# Designing a minibinder against a RelE/StbE toxin

A binder at this site had to cover greasy side chains scattered over strands and loops, while accommodating the charges and exposed backbone groups between them. The target was a bacterial type II toxin-antitoxin mRNA interferase of the RelE/StbE family.

Target sequence: MKLKINPQVYDDLVDIKASIAEDSPEQAVKVVAKILSDMERLVDFPESGNKLSNKIRFEVKYRYIITYSYASVYYVEDDSVIVTTVLHLARDFSAIKFED

Starting minibinder, 69 residues: QPSEPTLEDAVRLYREYRRLPRARARRAVVSPDGVIATPLPDGVFMLIDRDTGDAVAYPVEVVERALAQ

Predicted complex (target, then binder):
Amino acid sequence: MKLKINPQVYDDLVDIKASIAEDSPEQAVKVVAKILSDMERLVDFPESGNKLSNKIRFEVKYRYIITYSYASVYYVEDDSVIVTTVLHLARDFSAIKFED
Amino acid sequence: QPSEPTLEDAVRLYREYRRLPRARARRAVVSPDGVIATPLPDGVFMLIDRDTGDAVAYPVEVVERALAQ
């Protein structure tokens, strides 16, 4: 089983690291390292992540794991775990607002 | 049956996602009540409630069709 990380994920991790580093550069490194370590464990336990629910009839291949306040989204294809996205669940989106 | 995001949530968040400037159309948008939405590859739109961690997926095609109504 191989781990494949889409290039977009590295951009996600750069953004996460920069956000945390405003308060603590040391914590930024530790959080990113833990996110990557949790992704690596998926090689041994590819079905350990939660399946996405679906409300309509279609095949949902994605799963996700939570590391601190981050969700790593992945799927299994052939002999690979493919990580596609890392979401920041507690990110401040105050620069982009829908309404008050 | 609480907090799982709905298709109505998906339509609202997808509308806002599409309105973002290209430089800001990163990975996600968030509703005032803490539902985060992002597109995934292969035409899937994911929603996750950041408080519960409950997540759902909708085909982008379904969300787009619903938005047009």
């Amino acid at each position: 089983m191989k781990l494949k990380i889409n290039p977009q994920v590295y951009d996600d991790l750069v953004d996460i690291k920069a956000s945390i580093a405003e308060d603590s550069p040391e914590q930024a490194v530790k959080v990113v390292a833990k996110i990557l370590s949790d992704m690596e464990r998926l090689v041994d336990f590819p079905e350990s992540g939660n399946k996405l629910s679906n409300k309509i009839r279609f095949e949902v291949k994605y799963r996700y794991i939570i590391t601190y306040s981050y969700a790593s989204v992945y799927y299994v294809e052939d002999d690979s775990v493919i990580v596609t996205t890392v979401l920041h669940l507690a990110r401040d989106f105050s620069a982009i607002k829908f309404e008050d | 049956q609480p907090s799982e995001p709905t298709l109505e949530d998906a339509v609202r968040l997808y509308r806002e996602y599409r309105r973002l400037p290209r430089a800001r159309a990163r990975r996600a948008v968030v509703s005032p009540d803490g539902v985060i939405a992002t597109p995934l590859p292969d035409g899937v739109f994911m929603l996750i409630d950041r408080d519960t961690g409950d997540a759902v997926a909708y085909p982008v095609e379904v969300v787009e069709r619903a938005l047009a109504q």

All structures and binding changes here were predicted by computation, not observed in experiments. Each variant was built on, and compared with, the current lead, initially the starting design. Substituted residues belong to the binder and their contact partners to the target. Substitutions came in threes, so none could be credited alone.

## 1. V29R, M46W, V56W

Met46, on the binder's third strand, lay against the target's Leu52, Val73 and Leu87. Val56 touched Ser53, and Val29 had no steady partner. The variant ranked far worse. No reliable complex emerged, perhaps because rigid tryptophan could not fit where flexible methionine had.

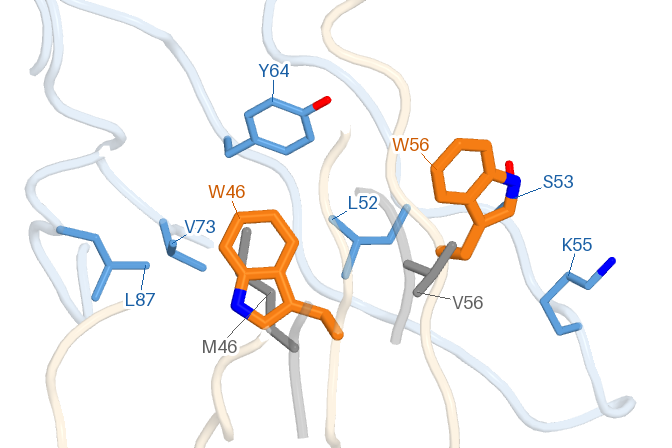
M46W and V56W near the target's Leu52, Ser53, Val73 and Leu87, with old side chains gray, new ones orange and target residues blue. Throughout, dashed lines are the polar contacts of just the one model drawn; the text follows the consensus of the predictions, so the two can differ.

## 2. P32N, L40S, I48H

Pro32 rested on the target's Phe98, Leu40 on Tyr62 and Val73, and Ile48 on Tyr64 and Leu89. The predicted effect was strongly negative. The binder could not be placed confidently, plausibly because three hydrophobic contact residues had turned polar.

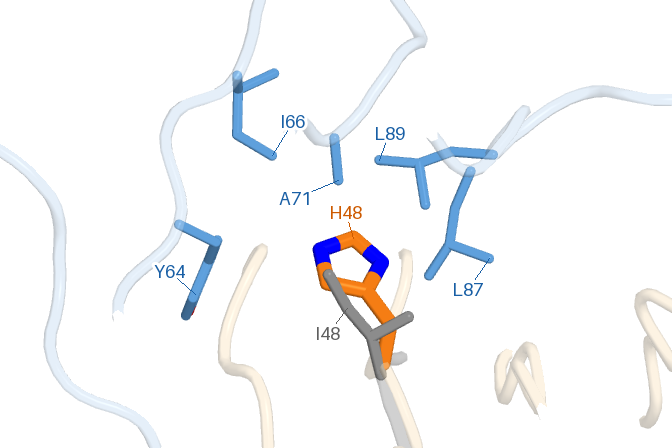
I48H, laid onto the earlier design's pose, beside the target's Tyr64 and Leu89.

## 3. R24L, P41R, D42S

In a binder loop, Pro41 touched the target's Tyr62 and Thr84, and Asp42 formed a salt bridge with Lys61. Arg24 had no steady contact. This was a much poorer predicted binder, with no dependable pose. Removing an acid and adding a base near Lys61 may have replaced attraction with repulsion.

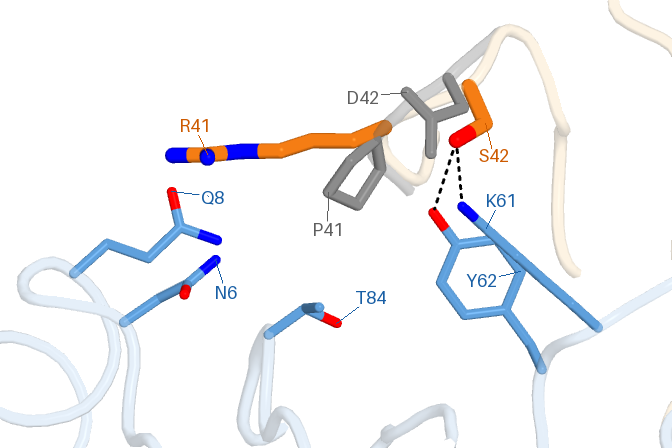
P41R and D42S near the target's Lys61, Tyr62 and Thr84.

## 4. E4L, E16A, A25P

Glu4, near the binder's N-terminus, hydrogen-bonded to the target's Ser53 and formed a salt bridge with Lys55. Glu16 and Ala25 lacked steady partners. The variant ranked better and became the current lead.

Leu4 lay along Lys55 and made a backbone hydrogen bond with it, while Ala16, in the first helix, touched Phe98. Nonpolar side chains may have suited lysine's hydrocarbon stem and the aromatic ring. Pro25 made no steady contact but could have stiffened its loop.

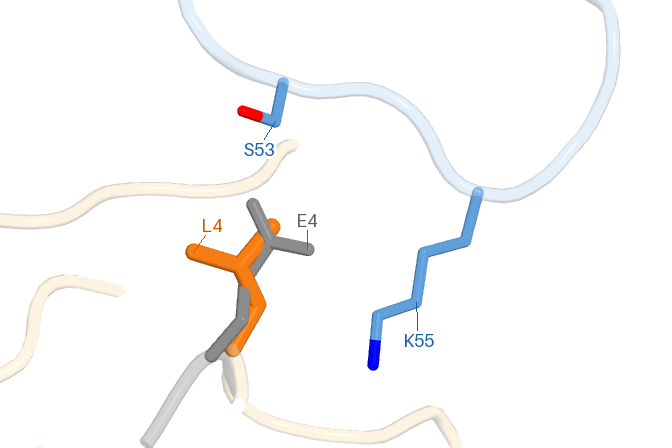
E4L beside the target's Ser53 and Lys55.

## 5. L4M, R19K, M46Y

Leu4 contacted the target's Lys55, Met46 sat against Leu52, Val73 and Leu87, and Arg19 had no steady partner. These substitutions were expected to hurt badly. No credible pose remained, and this second aromatic at position 46 again suggested limited room there.

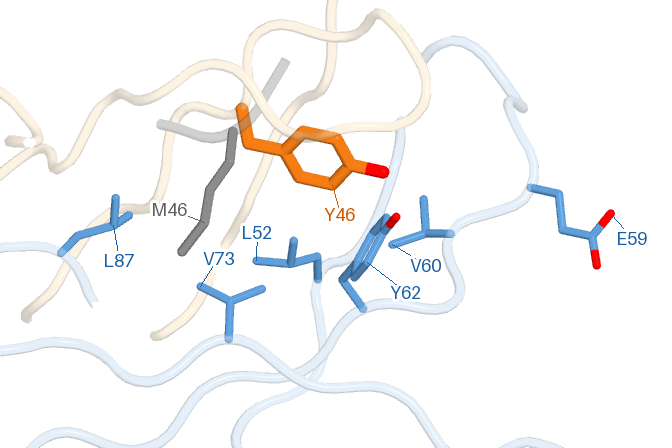
M46Y among the target's Leu52, Val73 and Leu87.

## 6. P5L, P32W, I36G

Pro5 grazed the target's Lys55, Pro32 lay on Phe98, and Ile36, on the second strand, met Leu89. The variant ranked far worse.

Trp32 found no steady partner and Gly36 only brushed Phe93. The binder's Val30 reached Phe98, but its Ile48 lost Tyr64. Glycine probably left a hydrophobic gap and loosened the strand.

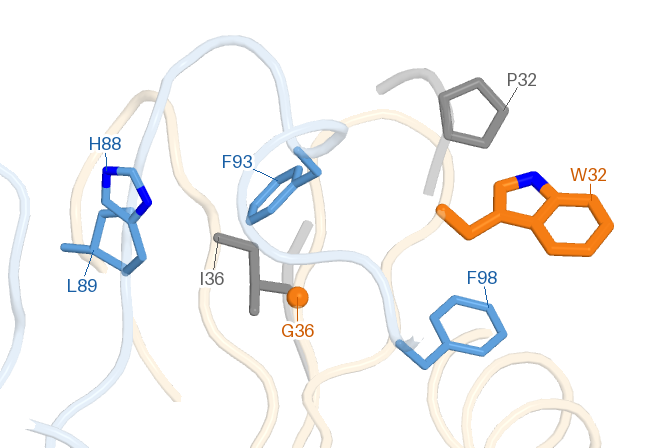
I36G and P32W with the target's Leu89, Phe93 and Phe98.

## 7. V30L, I48N, V56I

Val30, on the first strand, touched the target's Phe93, Ile48 met Tyr64 and Leu89, and Val56 touched Ser53. A much poorer predicted binder resulted. Its placement was unreliable, possibly because asparagine, like histidine earlier, brought polar atoms into the hydrophobic contact at position 48.

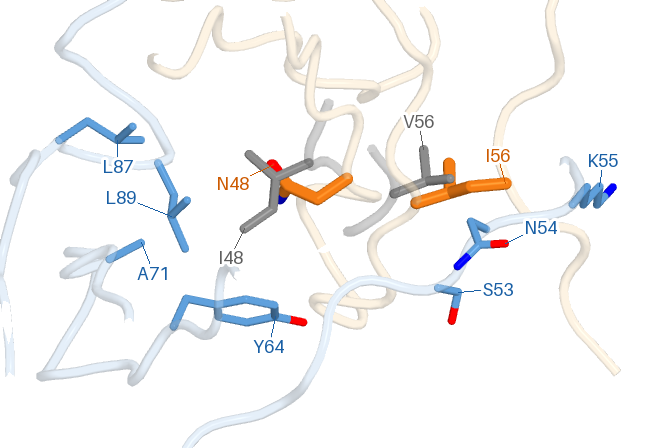
V56I and I48N near the target's Ser53, Tyr64 and Leu89.

## 8. P5Q, A28K, R50T

These were all loop positions: Pro5 grazed the target's Lys55, Ala28 grazed Leu87, and Arg50 lay against Leu89. The ranking was about unchanged, and the current lead stayed.

Lys28 leaned on Leu87 and hydrogen-bonded to the His88 backbone, and Thr50 kept Leu89. Elsewhere the binder's Leu4 lost Lys55, so gains and losses may have cancelled.

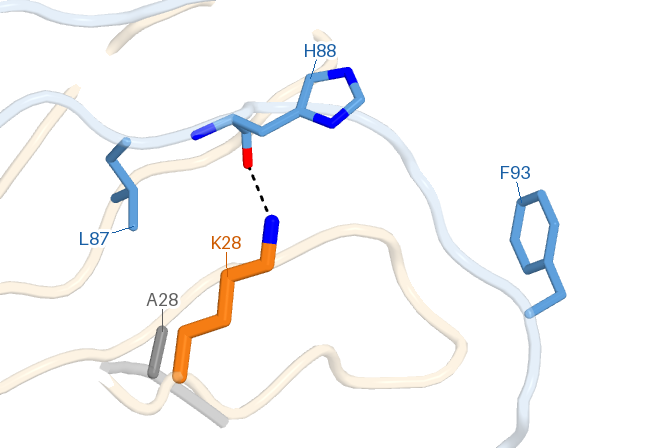
A28K beside the target's Leu87 and His88.

## 9. A16P, L20T, A57N

Ala16 touched the target's Phe98 and Leu20 touched Ile96. Ala57, on the fourth strand, fitted against Leu52 and Val60 and paired its backbone with Ser53. The predicted effect was large and negative, leaving no trustworthy pose. Proline may have disrupted the helix, and asparagine may have suited alanine's nonpolar niche poorly.

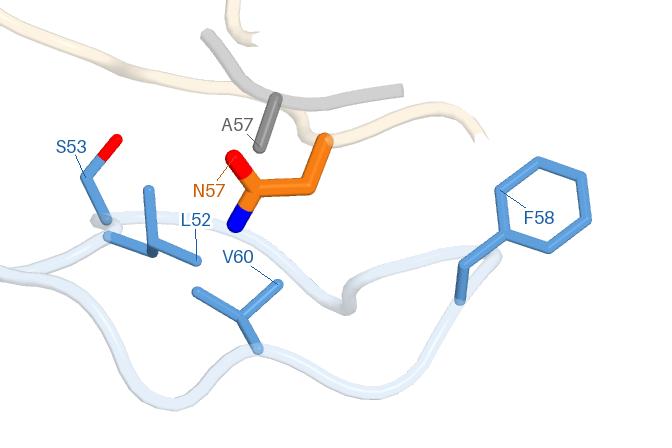
A57N near the target's Leu52, Ser53 and Val60.

## 10. A16I, L20N, I36M

Ala16, Leu20 and Ile36 contacted the target's Phe98, Ile96 and Leu89, respectively. The variant ranked worse.

Ile16 kept Phe98 and Met36 reached both Leu87 and Leu89, but Asn20 had no steady partner. The lost contact, or losing isoleucine's strand-favoring branched shape at position 36, may have outweighed the extra reach.

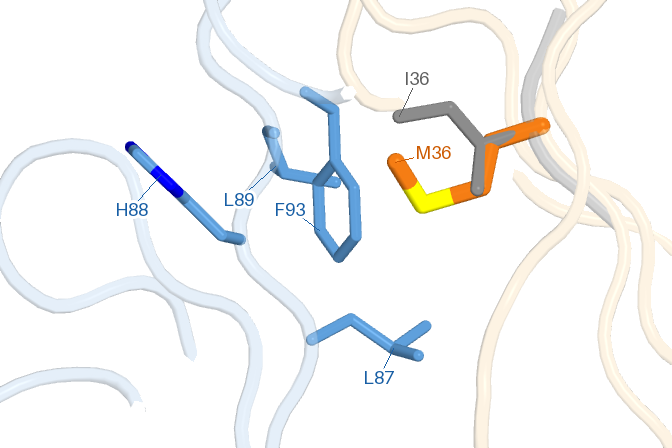
I36M with the target's Leu87 and Leu89.

## 11. P32L, P41V, Y58F

Pro32 lay on the target's Phe98. Pro41 touched Thr84 and Tyr62, making a backbone hydrogen bond with the latter, and Tyr58 covered Lys55 and Ile56. The changes were expected to hurt considerably.

Phe58 kept both partners, whereas Leu32 and Val41 barely reached Phe98 and Tyr62. The prolines probably held their loops in shapes that hydrophobicity alone could not reproduce.

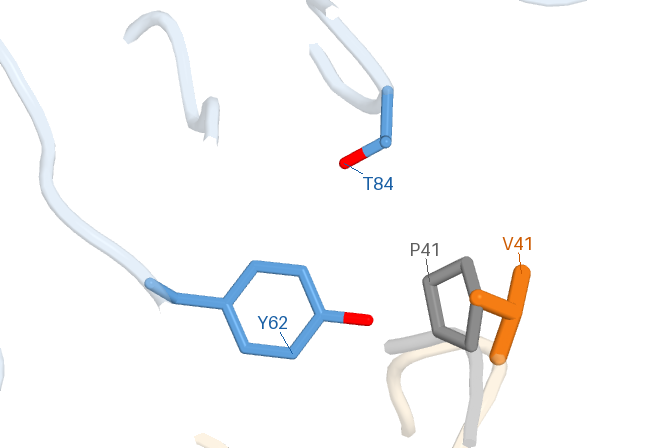
P41V near the target's Tyr62 and Thr84.

## 12. V30A, P39V, G53H

Val30 touched the target's Phe93, Gly53 made a backbone hydrogen bond with Tyr64, and Pro39 had no steady partner. This was a better predicted binder, and it became the current lead.

Ala30 retained Phe93, while His53 kept the hydrogen bond and added contact with Ile66. Val39 had no steady partner either, but may have regularized the second strand, since valine has the backbone NH that proline lacks.

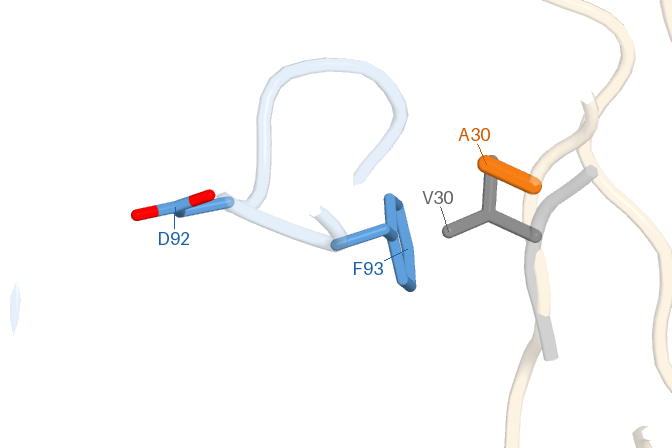
V30A beside the target's Asp92 and Phe93.

## 13. R24Y, A30S, D54N

In the current lead, Arg24 formed salt bridges with the target's helical Asp11 and Asp15. Ala30 touched Phe93, and Asp54 grazed Tyr64. The predicted effect was negative.

Ser30 hydrogen-bonded to Asp92 and the Phe93 backbone, Asn54 still grazed Tyr64, and Tyr24 merely brushed Phe93. The new bonds apparently did not repay the lost charge pairing.

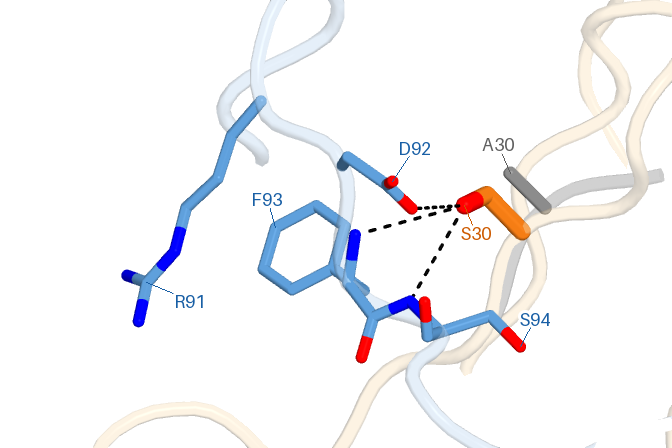
A30S with the target's Asp92 and Phe93.

## 14. A28K, S31N, R50Y

Ala28 touched the target's Phe93 and Ser31 touched Phe98. Arg50 lay on Leu89 and hydrogen-bonded to the backbone of Leu89 and Arg91. The predicted effect was roughly neutral, so the current lead was kept.

Lys28 bonded to the His88 and Ala90 backbone, Tyr50 lay against Leu89 and Arg91, and Asn31 made only glancing contacts. New interactions seemed to offset those surrendered.

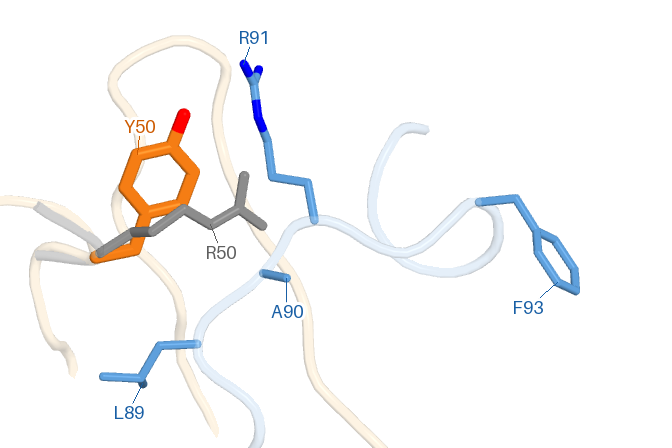
R50Y near the target's Leu89 and Arg91.

## 15. L4Y, A28F, I36V

Leu4 contacted the target's Lys55, Ala28 touched Phe93, and Ile36 spanned Leu87, Leu89 and Phe93. The variant was a poorer predicted binder.

Tyr4 scarcely reached Lys55, Phe28 met Leu87 and Ala95 instead, and the shorter Val36 kept only the leucines. Uncovering Phe93 was a plausible cost.

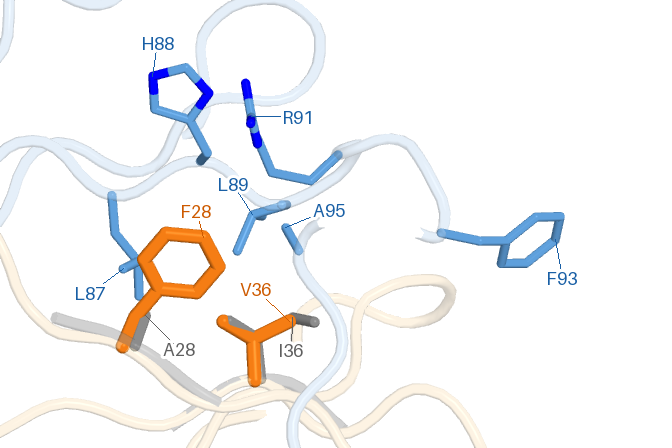
A28F and I36V among the target's Leu87, Leu89, Phe93 and Ala95.

## 16. R19Q, A55F, P59L

Arg19 formed a salt bridge with the target's Glu99, and Pro59 rested on Ile56 and Phe58. Ala55 sat against Tyr64 and made backbone hydrogen bonds with it and Ser53. The variant ranked far worse, with no convincing complex. Phenylalanine may have pried the paired backbones apart.

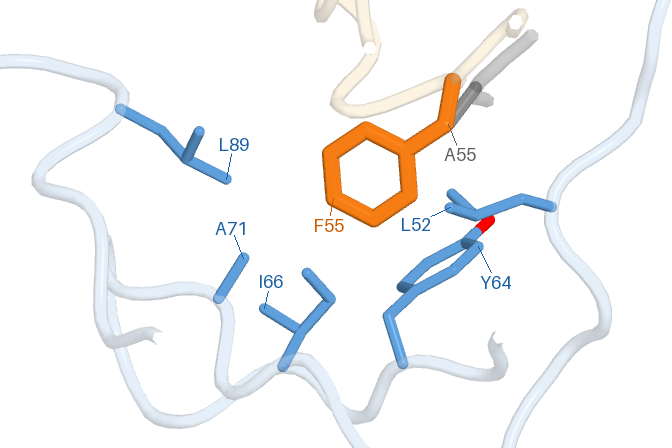
A55F near the target's Leu52 and Tyr64.

## 17. Q1T, A55G, A57E

Gln1 had no steady partner. Ala55 touched the target's Tyr64, Ala57 touched Leu52 and Val60, and both paired with the Ser53 backbone. The predicted effect was heavily negative.

The binder shifted, although that pairing survived. Gly55 lost the side-chain contact with Tyr64, and Glu57 exchanged Val60 for Asn54. A methyl group probably fitted both sites more snugly.

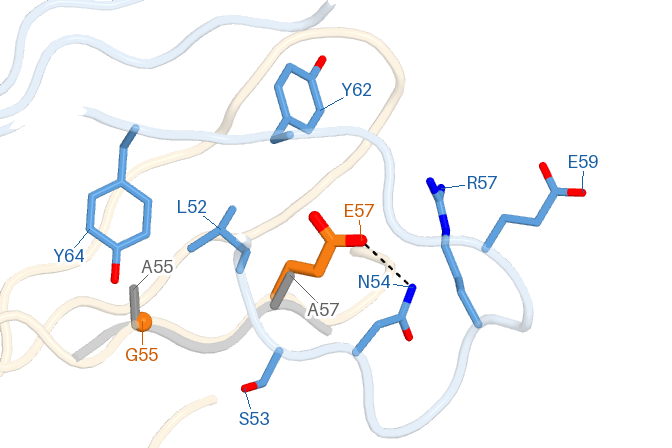
A57E and A55G with the target's Leu52, Ser53, Asn54 and Tyr64.

## 18. T38V, M46L, H53N

Thr38 touched the target's Leu87, Met46 reached Leu52, Tyr64 and Val73, and His53 contacted Tyr64 and Ile66. The substitutions were expected to hurt.

Val38 and Asn53 preserved the existing contacts, but Leu46 kept only Leu52. Branched leucine likely lacked methionine's reach.

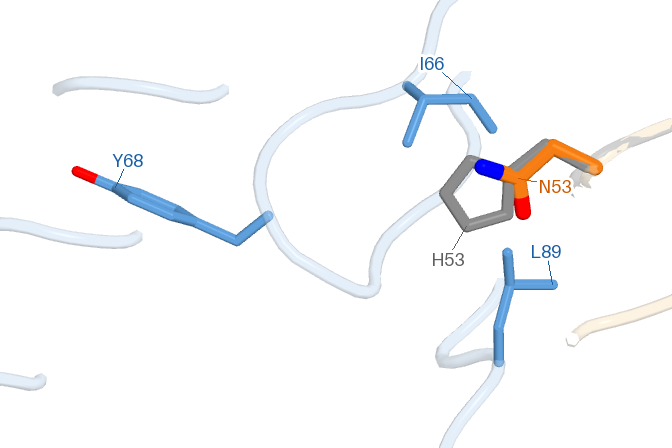
H53N near the target's Ile66 and Tyr68.

## 19. R24Y, A55G, V56L

Arg24 paired with the target's Asp11 and Asp15, Ala55 lay against Tyr64, and Val56 touched Ser53 and Asn54. This variant ranked worse.

Tyr24 hydrogen-bonded to the aspartates' backbone but could form no salt bridges. Gly55 again kept its backbone bonds without the side-chain contact. Leu56 added Lys55, which the binder's Tyr58 lost, so there was probably little compensation.

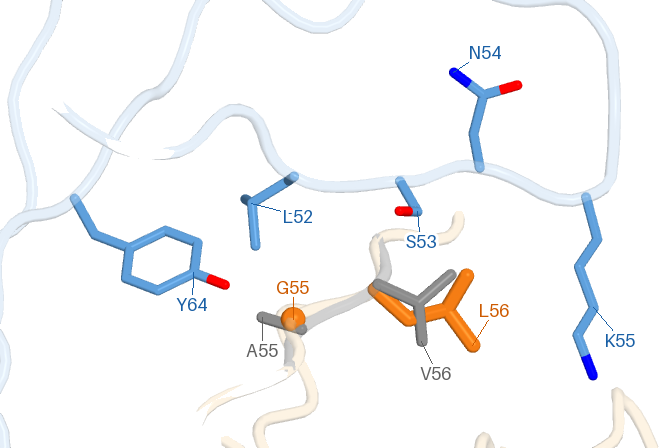
V56L and A55G near the target's Ser53, Lys55 and Tyr64.

## What this target wants from a binder

The best design was variant 12, carrying E4L, E16A, A25P, V30A, P39V and G53H. It ranked far better than the start, with a confidently modelled interface.

Final sequence: QPSLPTLEDAVRLYRAYRRLPRARPRRAVASPDGVIATVLPDGVFMLIDRDTHDAVAYPVEVVERALAQ

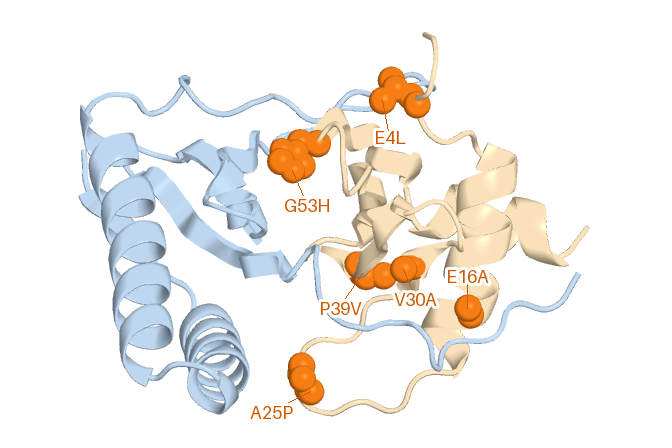
The final complex, with the target pale blue, the binder pale orange and side chains that differ from the start as orange spheres.

Although no substitution was tested alone, the predictions favored a hydrophobic binder sheet. Ile36, Leu40, Met46 and Ile48 covered the target's Leu52, Tyr62, Tyr64, Val73, Leu87 and Leu89. Position 46 appeared to need a long, flexible side chain. The binder's Ala55 and Ala57 offered small methyl groups where its backbone paired with the target's Ser53.

Around that core, the predictions favored the binder's Pro32 and Pro41 in loops, Leu4 along the target's Lys55, and alanines at 16 and 30 facing the target's hydrophobic tail. Charges were complementary at the rim, where the binder's Arg24 met Asp11 and Asp15, its Arg19 met Glu99, and its Asp42 met Lys61. Binder positions 28 and 50 seemed more tolerant.

The predictions argued against aromatics at binder positions 46 and 55, polar residues at 40, 48 and 57, glycine at 36 and 55, and replacing the prolines at 32 and 41.